A nanobody against toluene-4-monooxygenase system protein D

An aspartate on a beta strand is the landmark of this site, offering a binder both a negative charge and an accessible backbone. It belongs to our target, toluene-4-monooxygenase system protein D, and lies near a helix that mixes acidic and hydrophobic side chains. The structures and binding effects we discuss all come from computation, not measurement.

The target sequence: MTAAQTPATDQEKLVGPVVRGFDPSIVDAVIEAAYADNPDADIVIDDHAGYVRIHAPRFLRITRASLETAAGQEFPLHSLEPALVGFAGRIRYLGDDELHFYLDREE

The starting nanobody: EVQLVESGGGVVQPGGSLRLSCAASGFTRPPLAMYWYRQAAGIERELIASIIYPAPPAYVDSVKGRFTISRDNSENTMYLQMNSLRAEDTGLYYCARALRFSVDRPFISPSEVDYWGQGTLVTVSS

Co-folded model of the target and the binder:
């Protein structure tokens, strides 16, 4: 059940989405939601051609509420899925309200 | 194919104002983090301001309150409004872009910059 991603050190094991870069409104909304939902995390962004990595150490949550605030419109959480190229760590949906990226405890 | 082109430099008297522009081209999306650096003769380039989406702009102490960085994503252009200019502000002004960044590290070294412009000269003289 090992993830495809190679983790960094414990302190620097990054998790989070890799978002297609061709739609700047989606990229911007995910970035804003990441900062709003993770105020104590050291978020690191890699802004590459074609994709953006939006990662934090160990845990990152993205809420529908923050996505809708950032986008200024309805943003059902599953609308994000076509924009995800991938992710680091593991992913979990809590209904249609929150999306979590996290590490396995025993790894 | 990715280019940063500065403009707006010139000669002004102490206390005067200038507005620098940095036009970005060759990007499919507006850059998320951009920076202004300056270089006086015989000195290494120094960072003076950053604008990193979505955080408010950050400034080094020597320009805080006098300079304002802003951006217009519809024109892929970053600006530096420079007021209350002093002789020590004389130098080449460069815009810069980094691909990796964090709002918690608004000040980066020149080695972390991925793209540089060619610079625009600002001369403040009486």

Numbering runs sequentially along each chain and follows no antibody scheme. At the start, that aspartate, target D47, forms salt bridges with binder R29 in CDR1 and R97 in CDR3. The backbones of binder L99 and F101 pair with target D47 and I45, while CDR2 rests Y53 and P54 against the target helix. Each variant is built on the incumbent, the best design so far, and compared with it. Replacements are always in the binder.

1. With R29L+F101R+D104K, predicted binding is far weaker. In the incumbent, R29 pairs with target D47 and hydrogen-bonds to the target backbone at G21 and H48, binder F101 lies against target I45 and D47, and binder D104 sits near the like-charged target D42. The variant cannot be placed reliably, so we have no new contacts to inspect and cannot apportion the damage. The starting design stays.

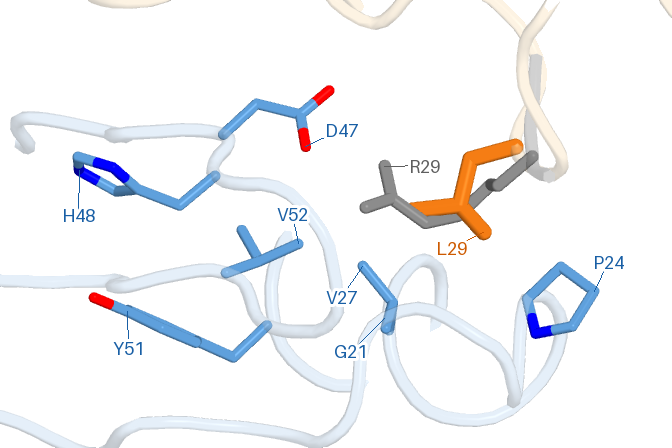
R29L near target G21, D47 and H48, with the old side chain gray, the new one orange and target residues blue. Here and below, any dashes link polar atoms that lie close in one sampled model; the discussion ignores those that don't recur across predictions.

2. P54R+R97Y+F101Y is computed to be strongly unfavorable. It replaces the proline touching target E32 and Y35, removes an arginine paired with target D47, and adds a hydroxyl to the ring beside target I45. Helix and strand contacts are both at stake, but without a dependable model of the complex we cannot say which matters.

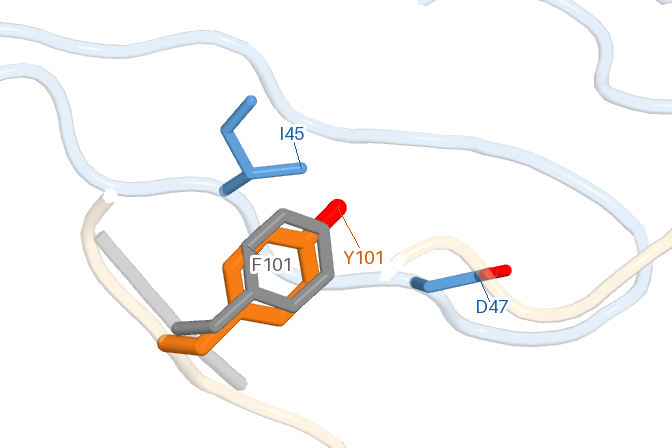
F101Y beside target I45 and D47.

3. R29Q+R100T+F101V is much less likely to bind, by the model. Neutral side chains replace the arginines that form salt bridges with target D47 and D46, and valine offers target I45 less surface than phenylalanine does. Lost charge pairing and lost packing may both contribute, though no convincing bound arrangement emerges.

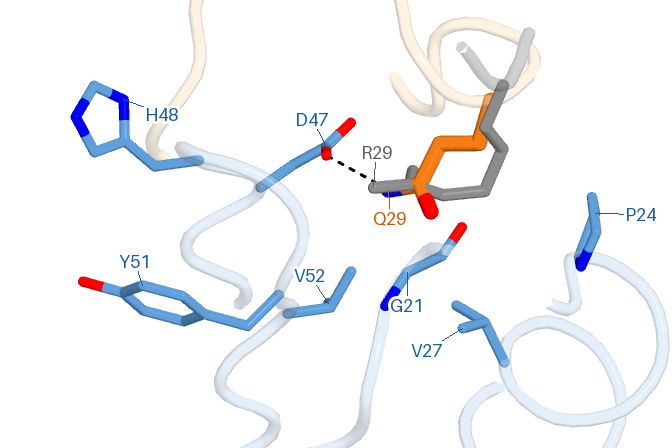
R29Q with target G21, P24, D47 and H48.

4. Y53F is predicted to bind better and becomes the incumbent. This CDR2 ring stays against target D28, I31 and E32, giving up only its hydroxyl and the hydrogen bond to E32. That suggests the ring's packing matters more than the bond, which must compete with water. The contacts alone do not explain the gain.

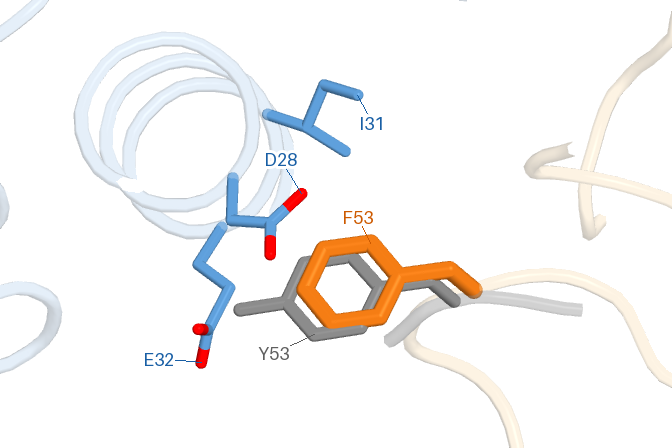
Y53F against target D28, I31 and E32.

5. For P31H+R97K+R100F, predicted binding is stronger, and all three replacements carry forward. Binder P31 only grazes target D47, whereas histidine rests against target D28 and hydrogen-bonds to it. Binder K97 loses the arginine's salt bridge and hydrogen bond to target D47, and binder F100 still covers target V44 and D46 without a salt bridge. Nearby, binder R29 leaves target P24 and gains contacts with D47, V52 and the A49 backbone, while binder L32 loses its backbone hydrogen bond to target D47. The new helix contact may offset the lost charge pairs, but no replacement is isolated here.

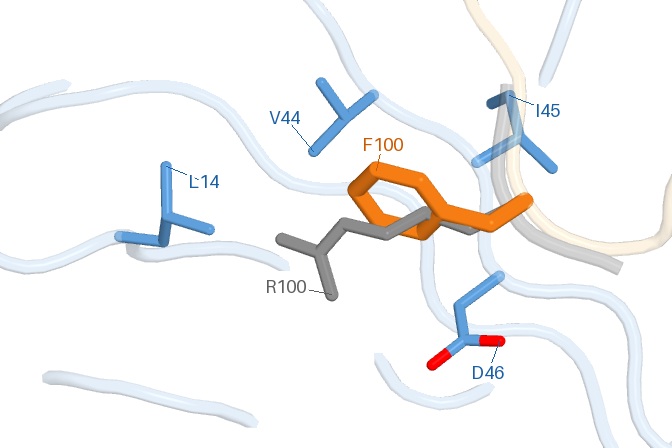
R100F alongside target V44, I45 and D46.

6. F53M is predicted to be severely deleterious. The incumbent's phenylalanine lies across target D28, I31 and E32, and with methionine the model finds no trustworthy placement for the nanobody. Since methionine is hydrophobic too, we can infer that this patch of helix favors a flat, rigid ring over a flexible chain.

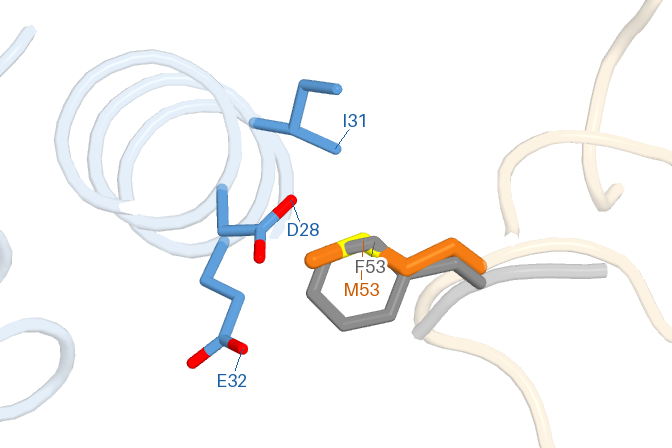
F53M facing target D28, I31 and E32.

7. R29Y is predicted to bind worse. Tyrosine finds plenty to touch, lying against target P24, V27, D47, G50 and V52 and hydrogen-bonding to the G50 backbone. However, it gives up arginine's salt bridge to target D47 and its hydrogen bonds to the backbone of G21, H48 and A49. Added packing apparently cannot make up for a positive group that donates hydrogen bonds in several directions.

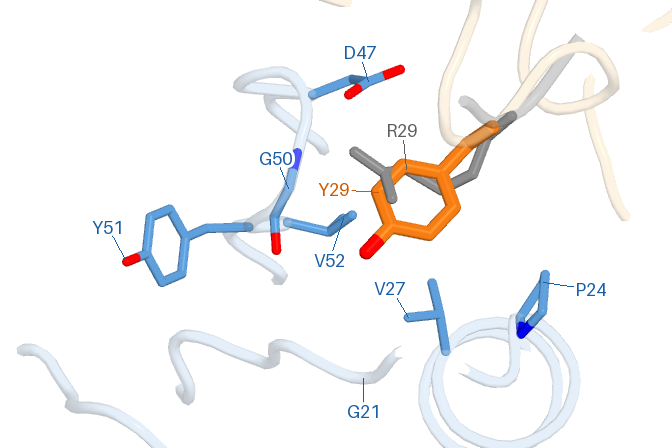
R29Y among target P24, V27, D47, G50 and V52.

8. D104N is computed to be favorable and joins the incumbent. The aspartate in CDR3 holds a negative charge close to target D42. Asparagine is similar in size but neutral, and it hydrogen-bonds to the backbone of target I43. Binder S102 switches its own hydrogen bond from that backbone to target D42, and binder P54 and A55 settle against target I31 and Y35, respectively. Trading repulsion for a hydrogen bond is a plausible explanation.

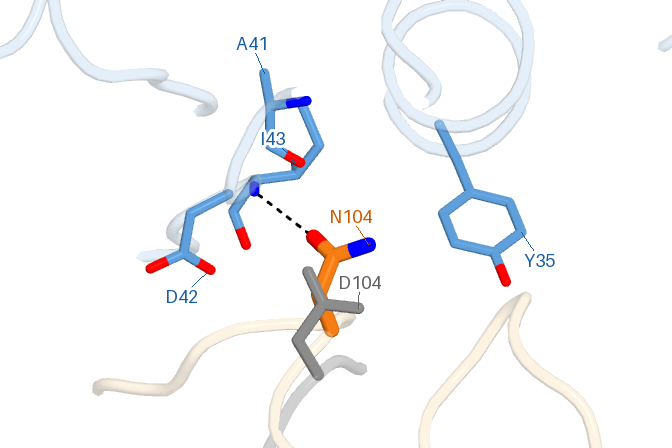
D104N near target A41, D42 and I43.

9. P54K+K97Y+F101Y makes predicted binding much weaker. Binder K54 gains a salt bridge to target E32 but loses proline's contacts with I31 and Y35. Binder Y97 hardly reaches target D47, and binder Y101 keeps the existing contacts with target I45. The nanobody also shifts, and its L32 comes away from target I31 and D47. Lost hydrophobic packing seems to outweigh the new charge pair, though we cannot blame any single replacement.

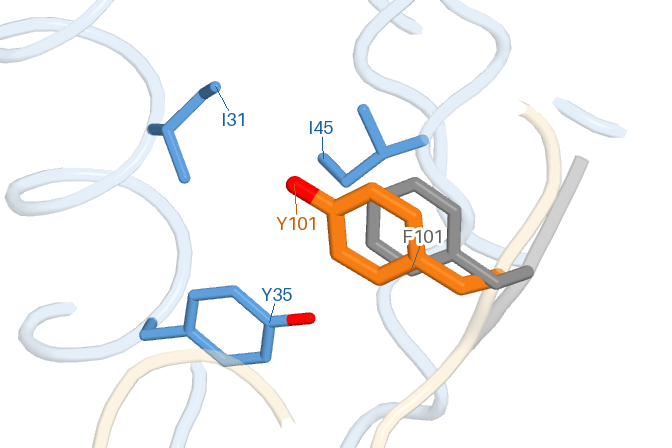
F101Y with target I31, Y35 and I45.

10. By the model, R29H+L32A+S102K is far less likely to bind. Binder H29 touches target G21, P24 and V52 but makes none of arginine's polar contacts. Alanine loses leucine's packing against target I31 and only brushes D47. Binder K102 turns a hydrogen bond with target D42 into a salt bridge, yet the nanobody moves and its N104 releases the target I43 backbone. The CDR1 losses probably dominate, although the lysine is not tested separately.

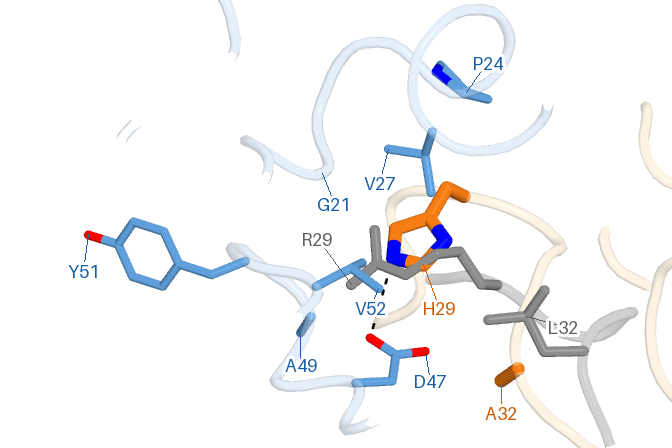
R29H+L32A around target G21, P24, D47 and V52.

11. F53Y is predicted to be neutral, so the incumbent keeps phenylalanine. The restored hydroxyl hydrogen-bonds to target E32 again, and the ring still covers D28, I31 and E32. Phenylalanine's earlier advantage thus appears to depend on the surrounding design. In neither setting does the extra hydrogen bond bring a predicted gain.

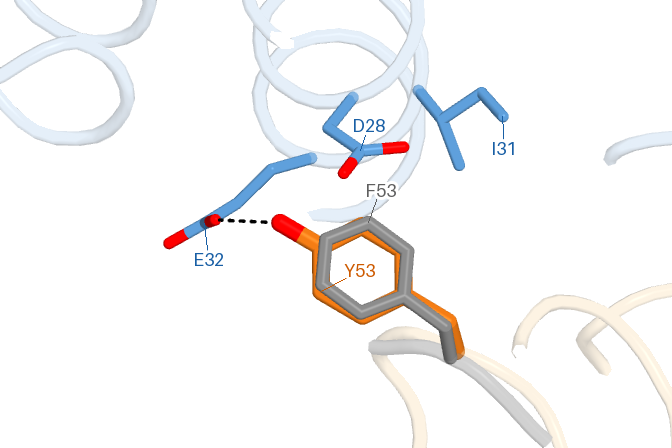
F53Y next to target D28, I31 and E32.

12. R29Y+L32H+V103F is computed to be unfavorable. Binder Y29 keeps a hydrogen bond to the target G21 backbone but lacks the D47 salt bridge. Binder H32 stays on target I31 and exchanges contact with D47 for a hydrogen bond to D28. Binder F103 reaches target I31 but loses valine's backbone pairing with I43. Since R29Y alone is predicted to be deleterious, it may account for some or all of this result.

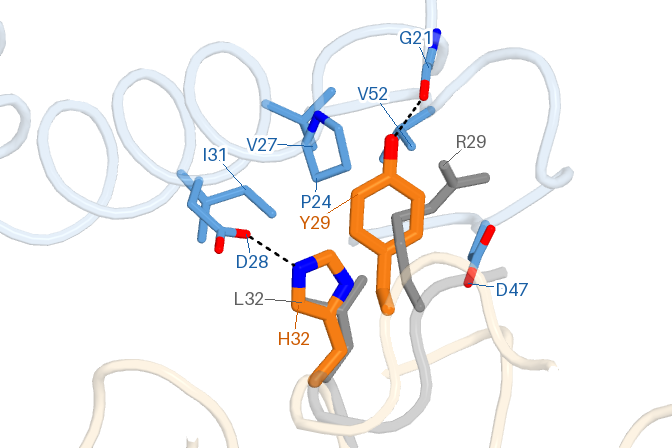
R29Y+L32H with target G21, D28, I31 and D47.

13. R105S leaves predicted binding about the same and is not kept. This CDR3 arginine only skims target D42, and serine makes no lasting contact. Target D42 loses its hydrogen bond from binder S102 and gains contact with binder N104. A positive charge that is merely near an acid seems to contribute little.

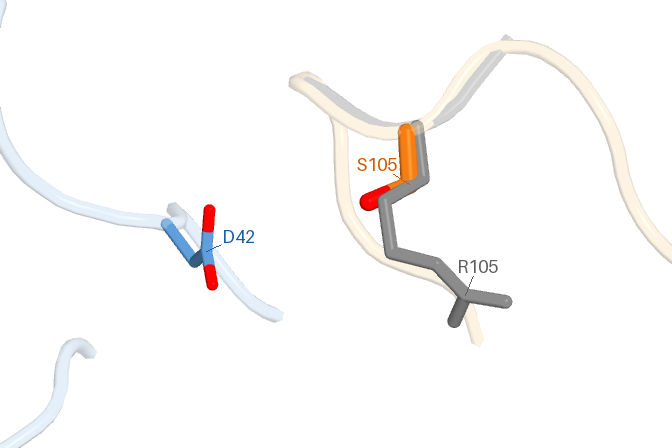
R105S and target D42.

14. With F100K, the design is predicted to bind about as well, and F100 stays. Phenylalanine touches target V44 and D46, whereas lysine touches only D46 and forms no salt bridge. The position looks tolerant, which cautions us against crediting the phenylalanine for the gain in variant 5.

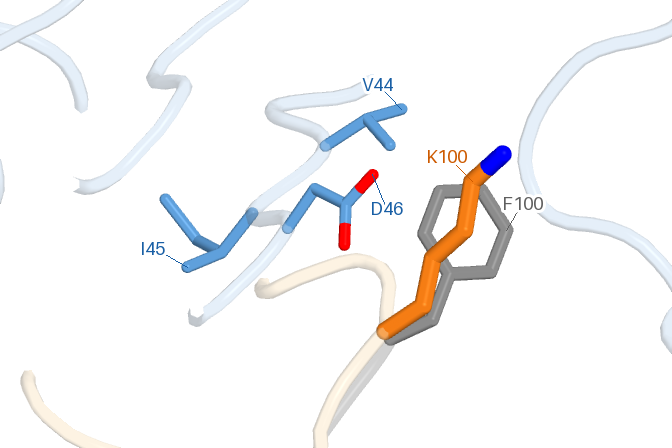
F100K along target V44, I45 and D46.

15. T28R+L32P+F53I is predicted to bind far worse. In the incumbent, T28 touches target A49, the leucine spans target I31 and D47, and the phenylalanine lies on the helix. The variant yields no reliable complex. Losing the ring would fit the result for F53M, but proline could also distort CDR1, and the arginine's effect is unknown.

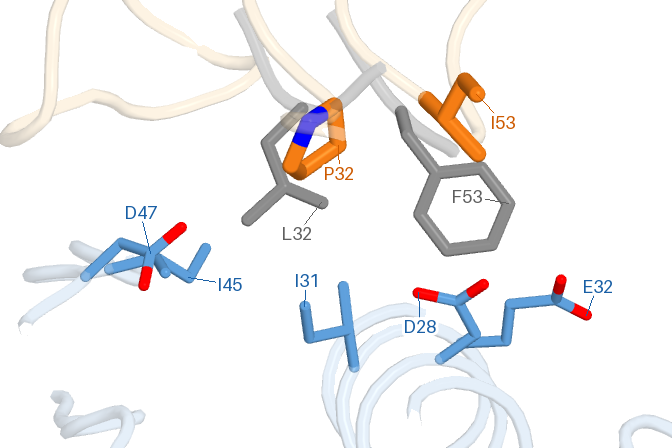
L32P+F53I near target D28, I31, E32 and D47.

16. V103L is predicted to be neutral, and the incumbent retains valine. Both side chains nestle against target Y35, I43 and I45, and both preserve the backbone hydrogen bond with I43. This hydrophobic patch between helix and strand appears to accept a slightly larger aliphatic group without rewarding it.

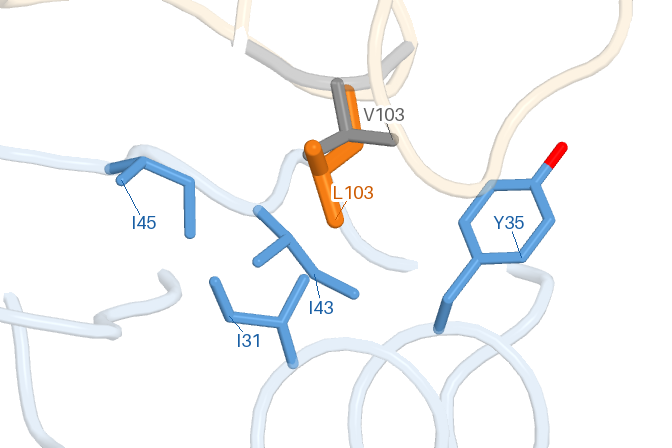
V103L among target Y35, I43 and I45.

The best design overall carries P31H+Y53F+R97K+R100F+D104N, and its predicted binding is far stronger than that of the start, with a confidently modelled interface.

Its sequence: EVQLVESGGGVVQPGGSLRLSCAASGFTRPHLAMYWYRQAAGIERELIASIIFPAPPAYVDSVKGRFTISRDNSENTMYLQMNSLRAEDTGLYYCAKALFFSVNRPFISPSEVDYWGQGTLVTVSS

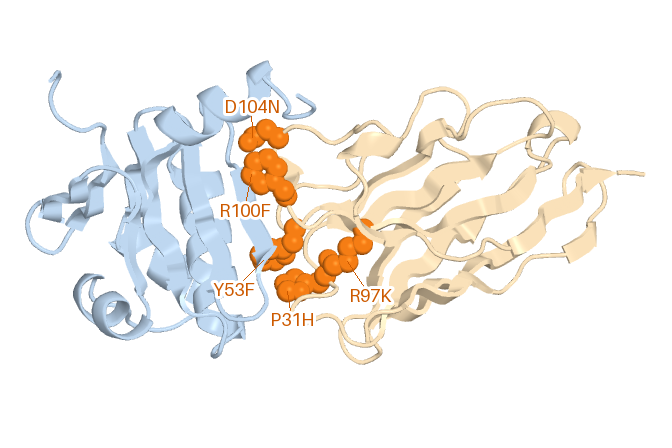
The whole final complex, with the target pale blue, the binder pale orange and side chains that differ from the start as orange spheres.

So what does this target want from a binder? At target D47, the predictions favor arginine at binder position 29, which pairs with the charge and hydrogen-bonds to the surrounding backbone. On the helix, they favor an aromatic ring at binder position 53, either phenylalanine or tyrosine. Binder L32 and P54 add hydrophobic packing, and binder H31 hydrogen-bonds to target D28, although the evidence for these comes only from combined replacements.

Along the strand, the favored design pairs the backbones of binder L99, F101 and V103 with target D47, I45 and I43. Valine or leucine suits binder position 103, and neutral asparagine suits 104, while 100 and 105 tolerate the alternatives tested singly. The predictions argue against replacing binder R29, removing the ring at 53, or placing an acid beside target D42. Acidic as this site is, they also give no support to adding positive charge at the expense of existing packing.